# Residue-level changes in a nanobody against a plastocyanin/azurin family protein

## Starting design

The target was a plastocyanin/azurin family copper-binding protein from Burkholderiaceae, possibly a single domain of it. Structures and binding effects alike were computed; nothing was measured in the laboratory.

Target sequence: MQGHMQTQTQSPNAAVIRNFMFMPMAMTVKAGSTVTWKNLDGEPHTVVNDAGMFRSAALDQNDTYQFRFDKPGIYKIFCGIHPNMKQTITVQ

Starting nanobody sequence: QVQLQESGGGLVQPGGSLRLSCIASGRTSSIDAMGWFRQVPGKERTFVSGIEWESGTTYYVNSVKGRFTISRDRAKNTVYLQMNSLKPEDTAVYYCAALSLAEFEMYWGQGTQVTVSS

Modelled complex:
């Protein structure tokens, strides 16, 4: 089962941050994919992995952050400034 | 650009039901998800429910799970929110939202008032 990957051709590997939320809150990408986050809030946010694999600088409005996911697994993402903002990325 | 128009709000007693609709027009082919947020005066807009446009996967904030159901009709570019067992704390302006990941944009409707009053 390819899961969510069938929808990637229209908007692959992208997320936005708006209203103190990561959107989509859950996504699946292929190993070797680069995900891009863009902050649409006026407030600053960060993109941080629970396991400490990556941490963006503070993203002001319209700033972006990218990370390449090479290893399959489940990656928990949060905002370091607003820790209740969470996202799950499944790499397969 | 995407334009969104909500409808279906109104005044209802606790325990009642309402069905919200939101029609998307314009460059709708780029929409990846649609959903609903709500706002109480003096507070920030908060997430209620969302649906992924292609897959139909749904998401809900915990306070509405089991009471609200989001659905979509892709042919009509319309998202719906069936709101059952309404409580006074559900009183808010409900905004339709559309997400375009290719454009890194969110689009908003003008909002529809839902009032749950005993």
């Amino acid at each position: 089962m390819q899961g969510h990957m069938q929808t990637q051709t229209q908007s692959p590997n992208a997320a936005v941050i708006r209203n103190f939320m990561f959107m989509p809150m859950a996504m699946t990408v292929k190993a070797g994919s680069t995900v891009t986050w863009k902050n649409l809030d006026g407030e600053p946010h960060t993109v941080v992995n629970d396991a400490g694999m990556f941490r963006s600088a503070a993203l002001d409005q319209n700033d972006t952050y990218q990370f390449r996911f090479d290893k399959p697994g489940i990656y928990k993402i949060f905002c370091g400034i607003h820790p209740n903002m969470k996202q799950t990325i499944t790499v397969q | 650009q995407v334009q969104l128009q909500e409808s279906g709000g109104g005044l209802v007693q606790p325990g009642g039901s309402l069905r919200l609709s939101c029609i998307a027009s314009g460059r709708t082919s780029s929409i990846d998800a649609m959903g609903w947020f709500r706002q109480v005066p003096g507070k920030e807009r908060t997430f209620v429910s969302g649906i992924e446009w292609e897959s139909g996967t749904t998401y809900y904030v915990n306070s509405v799970k089991g009471r609200f159901t989001i659905s979509r009709d892709r042919a009509k570019n319309t998202v719906y929110l069936q709101m059952n067992s309404l409580k006074p704390e559900d009183t808010a302006v409900y905004y339709c939202a559309a997400l375009s990941l290719a454009e890194f944009e969110m689009y908003w409707g003008q909002g529809t008032q839902v009032t749950v009053s005993s």

Residues are numbered sequentially along each chain. In the starting model, the nanobody covered a largely apolar strand surface of the target. CDR3 supplied much of the contact: L99 sat against V16 and M23, L101 against A14, A15 and P24, F104 against A14, V16, T36 and K38, and M106 against R18 and M23. Framework residues extended the surface, with F37 on N19, M21 and M23, F47 on M21, E44 on F20, and W108 on R18 and N19. The backbone of R45 hydrogen-bonded to N19. In CDR2, Y59 covered M25.

Each design below was compared with the parent sequence, meaning the best design up to that point.

## 1. S55->R/F104->M

This design carried a CDR2 and a CDR3 substitution, and its predicted affinity was essentially unchanged; the parent sequence was retained. Neither S55 nor R55 held a steady contact with the target. M104 kept A14, T36 and K38, lost V16 and gained W37, while W108 of the binder lost N19. Methionine is also large and apolar, which may be why it was tolerated in place of phenylalanine.

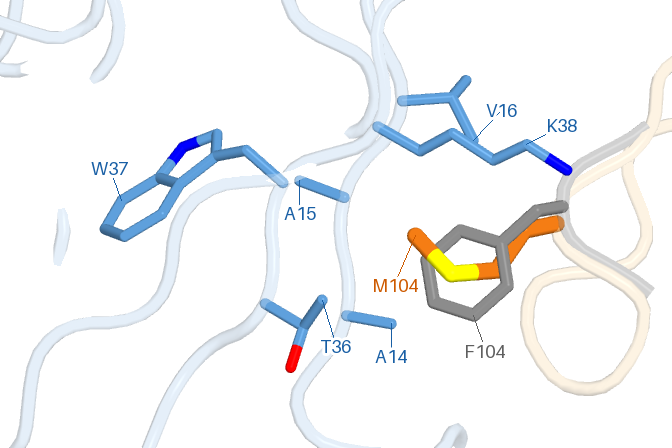
Close-up of F104->M with target residues A14, A15, V16, T36, W37 and K38; the old side chain is gray, the new one orange and the target blue. In every panel, a dashed line is a polar contact in that particular model; the description keeps to bonds found in a majority of the models.

## 2. Y59->S/L101->I

Substitutions in CDR2 and CDR3 were combined here, and the design ranked lower in the predictions, so the parent sequence stayed. Y59 had covered M25, and L101 had rested on A14, A15 and P24. The variant's placement was uncertain, so its new contacts cannot be described. Serine is much smaller than tyrosine and probably covered M25 less well, though the effect of L101->I cannot be separated.

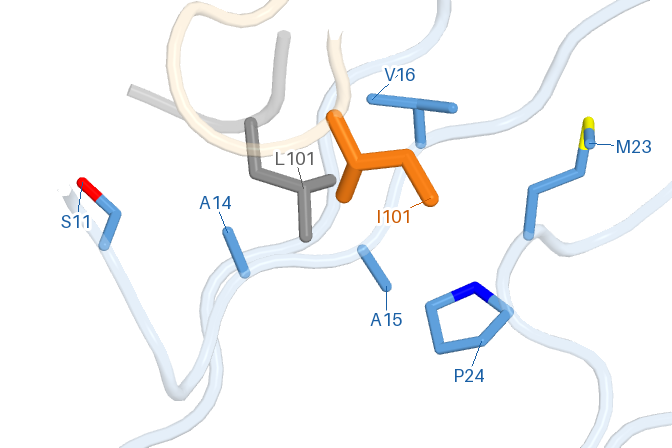
Close-up of L101->I with target residues S11, A14, A15, V16, M23 and P24.

## 3. F104->Q/M106->L

Both substitutions fell in CDR3, and together they were computed to be strongly unfavorable; the parent sequence was kept. F104 had lain over A14, V16, T36 and K38, and M106 over R18 and M23. No reliable arrangement was predicted for the replacements. Polar glutamine was probably a poor substitute for phenylalanine beside A14 and V16, but the shorter L106 may have contributed.

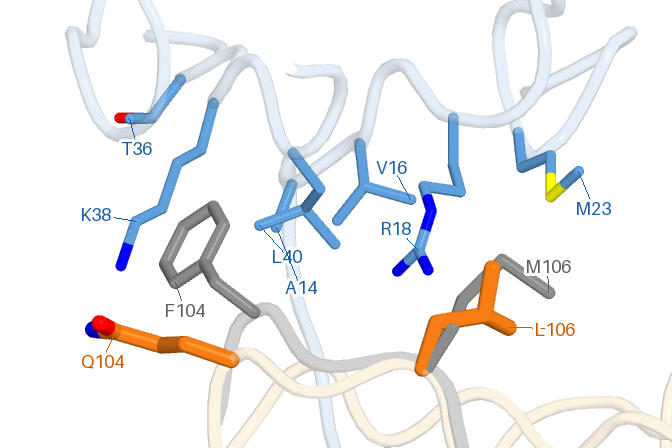
Close-up of F104->Q and M106->L, laid onto the earlier design's pose, with target residues A14, V16, R18, M23, T36, K38 and L40.

## 4. D32->Q/F104->Q

Here F104->Q was paired with a CDR1 substitution. Predicted affinity decreased sharply, and the parent sequence did not change. D32 had only grazed S11, whereas F104 had made the broad contact with A14, V16, T36 and K38. The model did not settle on a dependable pose. Loss of the apolar ring is the likelier cause, given how little D32 touched.

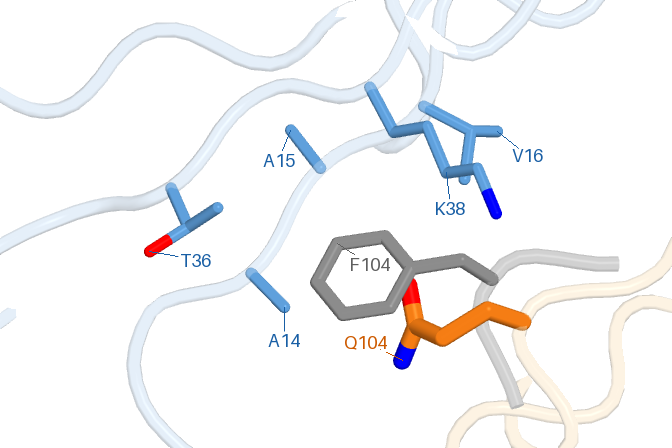
Close-up of F104->Q, laid onto the earlier design's pose, with target residues A14, A15, V16, T36 and K38.

## 5. Y59->V/L99->W

This design changed CDR2 and CDR3 and ranked far lower by prediction, leaving the parent sequence in place. Y59 had covered M25, while L99 had fitted against V16 and M23. Where the new side chains would sit was not resolved. Tryptophan is much bulkier than leucine and may not have fitted there, although the smaller V59 could also have cost contact.

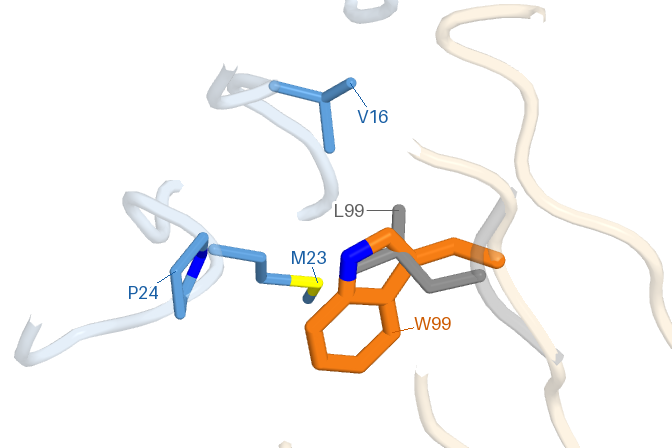
Close-up of L99->W, laid onto the earlier design's pose, with target residues V16, M23 and P24.

## 6. Y59->W/L99->V

The same positions received a larger residue at 59 and a smaller one at 99. The pair was computed to be highly unfavorable, and the parent sequence was retained. The original contacts were again Y59 with M25 and L99 with V16 and M23, and the replacements had no trustworthy placement. Valine is shorter than leucine and may have filled the space by V16 and M23 less fully; the share due to W59 is unknown.

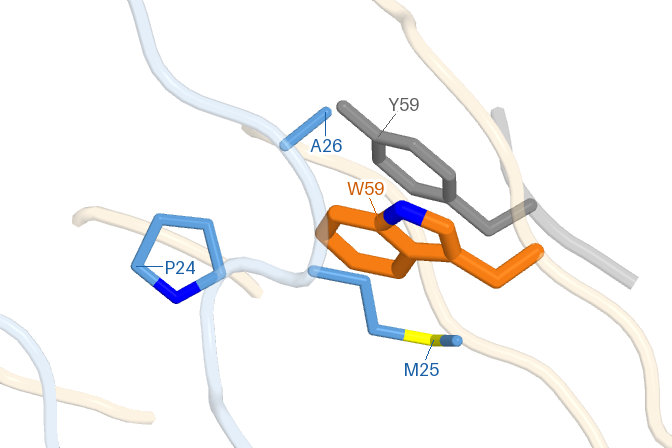
Close-up of Y59->W with target residues P24, M25 and A26.

## 7. E52->S/F104->L

A CDR2 substitution accompanied leucine at position 104, and predicted affinity fell by a large margin. The parent sequence therefore stood. E52 had made only slight contact with H4 and A26, against the wide contact of F104 with A14, V16, T36 and K38. The variant's pose was not dependable. Leucine is apolar but smaller than phenylalanine, so it may have covered this patch incompletely.

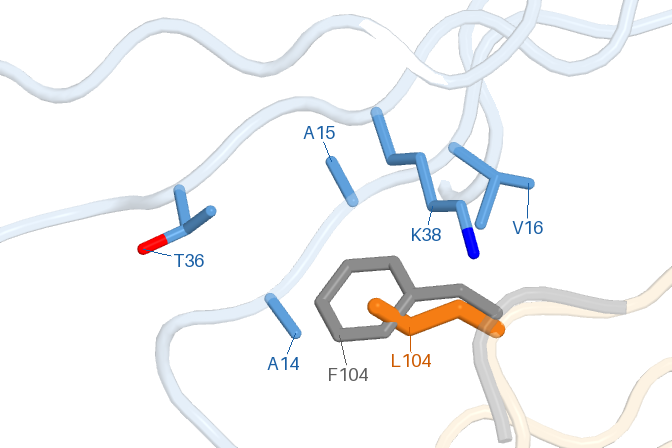
Close-up of F104->L with target residues A14, A15, V16, T36 and K38.

## 8. D32->G/F104->Y

Glycine entered CDR1 and tyrosine entered CDR3. The design ranked much lower in the computed comparison and did not replace the parent sequence. D32 had brushed S11, and F104 had covered A14, V16, T36 and K38; the model offered no firm view of the new contacts. Tyrosine keeps the aromatic ring but adds a polar hydroxyl, which may have been unwelcome near A14 and V16.

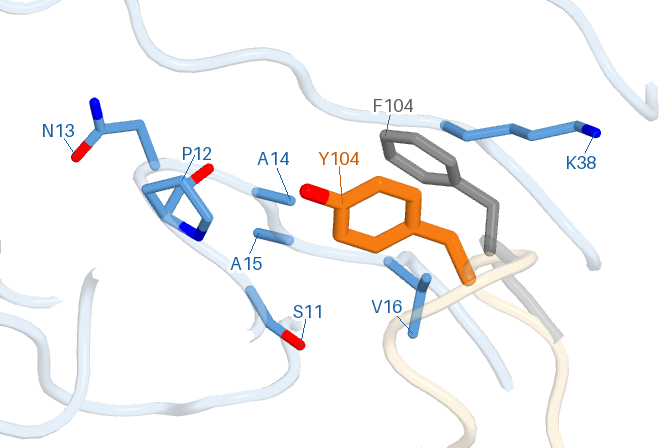
Close-up of F104->Y, laid onto the earlier design's pose, with target residues S11, P12, N13, A14, A15, V16 and K38.

## 9. D32->N/Y59->Q

These CDR1 and CDR2 substitutions were computed to be favorable together, and the design became the new parent sequence. D32 had touched S11 lightly, and N32 showed no steady contact. Y59 had covered M25, while Q59 reached it only marginally. The contacts therefore do not explain the predicted gain, and neither substitution can be credited alone.

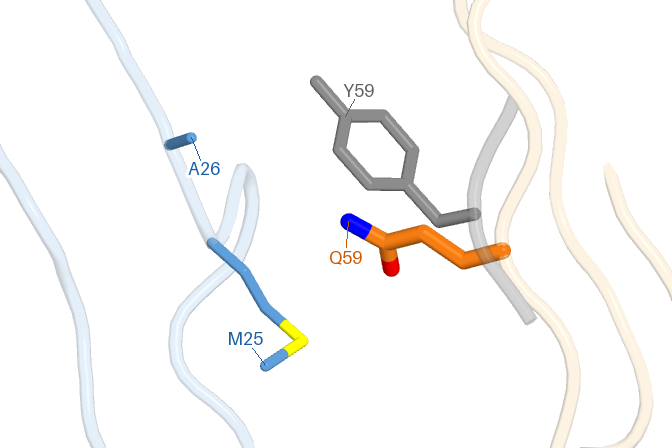
Close-up of Y59->Q with target residues M25 and A26.

## 10. L99->I/L101->A

Two CDR3 leucines were replaced, and predicted affinity decreased greatly. The parent sequence, now with N32 and Q59, was kept. L99 had lain on V16 and M23, and L101 on A14, A15 and P24. No confident arrangement emerged for the variant. Alanine's small side chain probably left the area around L101 poorly filled, while the altered shape of I99 may have added to the loss.

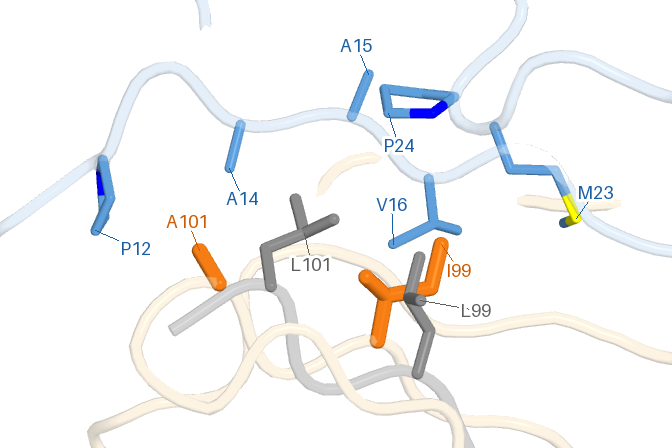
Close-up of L99->I and L101->A with target residues P12, A14, A15, V16, M23 and P24.

## 11. L101->M/F104->I

This CDR3 pair ranked far lower by prediction, and the parent sequence remained. L101 had contacted A14, A15 and P24; F104 had contacted A14, V16, T36 and K38. The replacements could not be placed reliably. Both are apolar, so the loss more likely reflects size and shape than polarity, with no way to divide it between them.

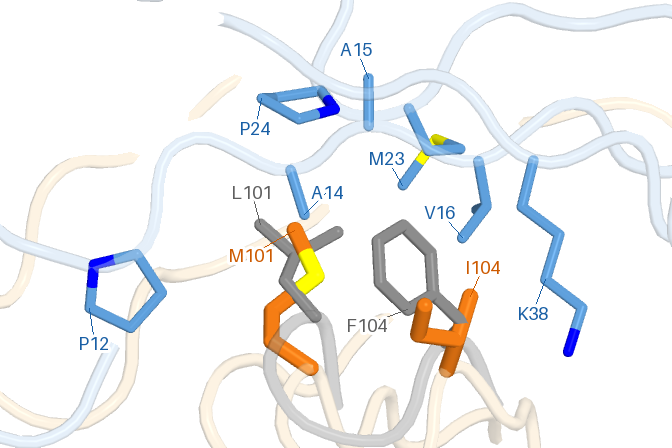
Close-up of L101->M and F104->I with target residues P12, A14, A15, V16, M23, P24 and K38.

## 12. E52->M/A102->W

Larger apolar side chains entered CDR2 and CDR3. Predicted affinity increased, and this design became the parent sequence. E52 had grazed A26, whereas M52 lightly touched S11 and P24. A102 had lacked a steady contact, but W102 lay against Q8, Q10, S11 and P12, and the binder's pose shifted. The broad new contact of W102 is a plausible source of the gain, though M52 was not tested separately.

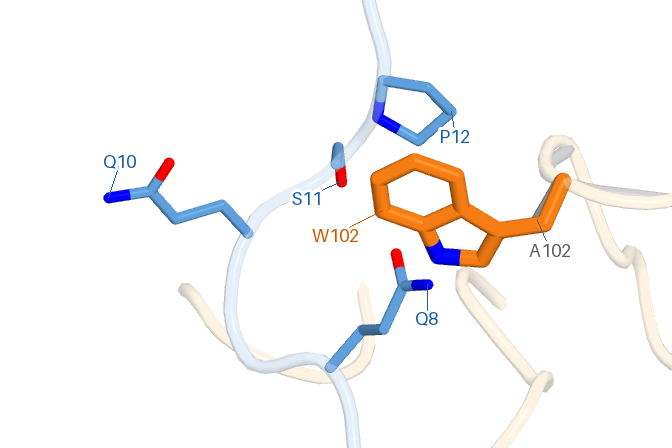
Close-up of A102->W with target residues Q8, Q10, S11 and P12.

## 13. L99->M/L101->A

In this design, the CDR3 leucines became methionine and alanine. The change was computed to be strongly unfavorable, and the parent sequence was unchanged. L99 had held V16 and M23, while L101 now reached P12 as well as A14, A15 and P24. The variant's pose was too uncertain to interpret. Truncation to alanine probably sacrificed apolar contact, but M99 may also have fitted less well.

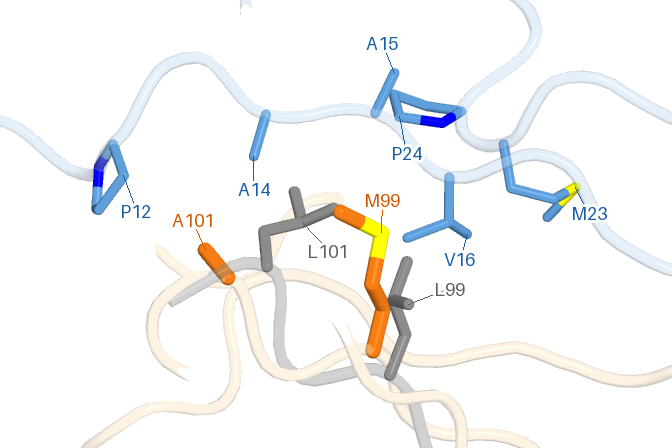
Close-up of L99->M and L101->A with target residues P12, A14, A15, V16, M23 and P24.

## 14. N32->I/L99->I

Isoleucine was placed in both CDR1 and CDR3; predicted affinity dropped steeply, and the parent sequence was retained. N32 had lightly touched Q10, S11 and P12, and L99 had rested on V16 and M23. New contacts could not be assigned with confidence. Isoleucine lacks asparagine's polar group, which may matter beside Q10 and S11, but the change at L99 is an equally possible cause.

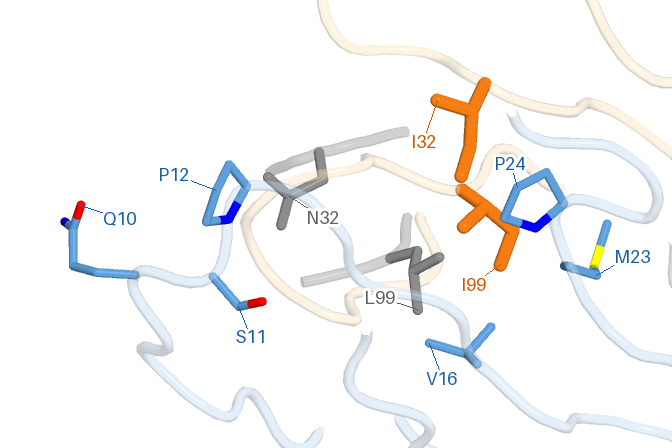
Close-up of N32->I and L99->I with target residues Q10, S11, P12, V16, M23 and P24.

## 15. W53->I/S100->D

This design combined a CDR2 and a CDR3 substitution and ranked higher in the predictions, becoming the parent sequence. Neither W53 nor S100 had made a steady contact with the target, and neither did I53 or D100. Direct contacts thus offer no explanation, and the substitutions were not separated.

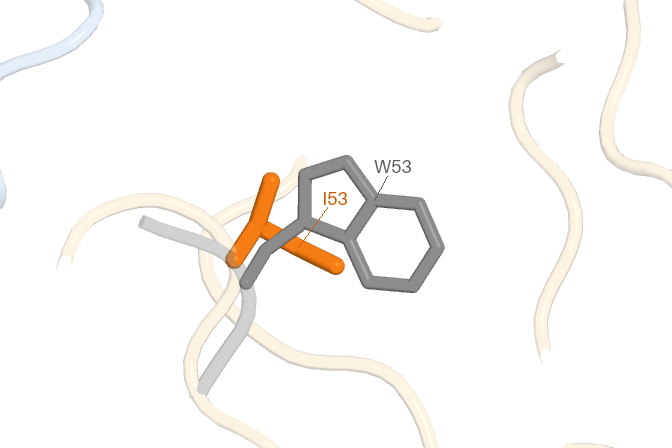
Close-up of W53->I, with no target residue close enough to be drawn.

## 16. Q59->Y/W102->A

Both positions returned to their starting residues. The result was a large decrease in predicted affinity, so the parent sequence stayed. Y59 still covered M25, as Q59 had. By contrast, A102 lost the contacts of W102 with S11 and P12, and E54 of the binder lost T9. The missing bulk of tryptophan is the likelier reason, since contact with M25 survived.

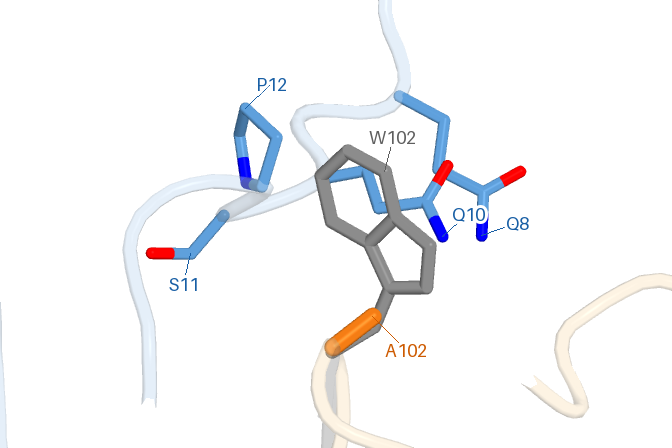
Close-up of W102->A with target residues Q8, Q10, S11 and P12.

## 17. S29->R/M106->R

Arginine was introduced in CDR1 and CDR3, and the design was computed to be markedly unfavorable; the parent sequence was kept. S29 had only skimmed Q8, while M106 had covered R18 and M23. The new side chains had no dependable placement. A positive charge at 106 would probably be repelled by R18 of the target, though R29 could have contributed.

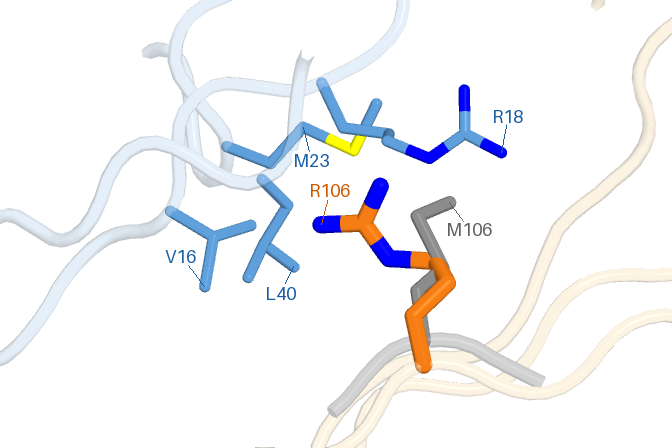
Close-up of M106->R, laid onto the earlier design's pose, with target residues V16, R18, M23 and L40.

## Final design

The overall best was the design from section 15, carrying D32->N, E52->M, W53->I, Y59->Q, S100->D and A102->W relative to the start. Its predicted affinity was far higher than that of the starting design.

Final nanobody sequence: QVQLQESGGGLVQPGGSLRLSCIASGRTSSINAMGWFRQVPGKERTFVSGIMIESGTTQYVNSVKGRFTISRDRAKNTVYLQMNSLKPEDTAVYYCAALDLWEFEMYWGQGTQVTVSS

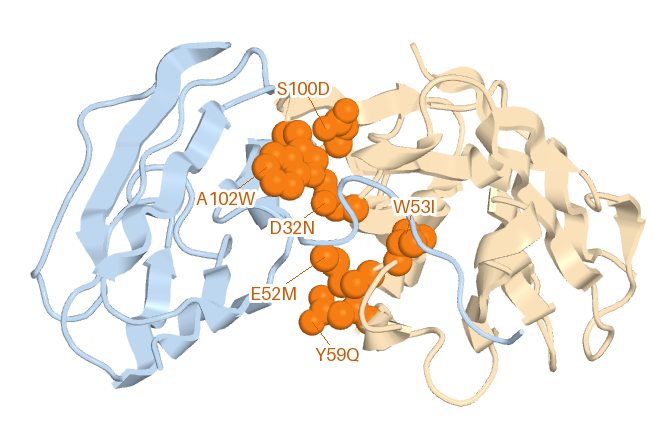
The whole final complex, with the target pale blue, the binder pale orange and side chains that differ from the start shown as orange spheres.

## What this target wants from a binder

The predictions favor an apolar CDR3 core. Leucine is preferred at 99, against V16 and M23, and at 101, against P12, A14, A15 and P24; every replacement tried at either position accompanied a predicted loss. At 104, over A14, V16, T36 and K38, phenylalanine is favored and methionine appeared tolerable, while Q, L, Y and I all came with large losses. M106 suits R18 and M23, and a positive charge there is best avoided. Because these substitutions were tested in pairs, their individual effects remain uncertain.

Around this core, a large aromatic residue at 102 is favored against S11 and P12: its arrival accompanied a predicted gain and its removal a large loss. In the final model, the side chains of N32 and E54 hydrogen-bonded to S11 and to the backbone of Q10, suggesting a use for polar groups at this edge. Q59 covered M25, but its advantage over tyrosine was never isolated. F37 and F47 also contributed apolar framework contacts, and the backbone of R45 hydrogen-bonded to N19; these positions were not varied. The gain with I53 and D100 remains unexplained by contacts, so it offers no clear rule about side-chain type.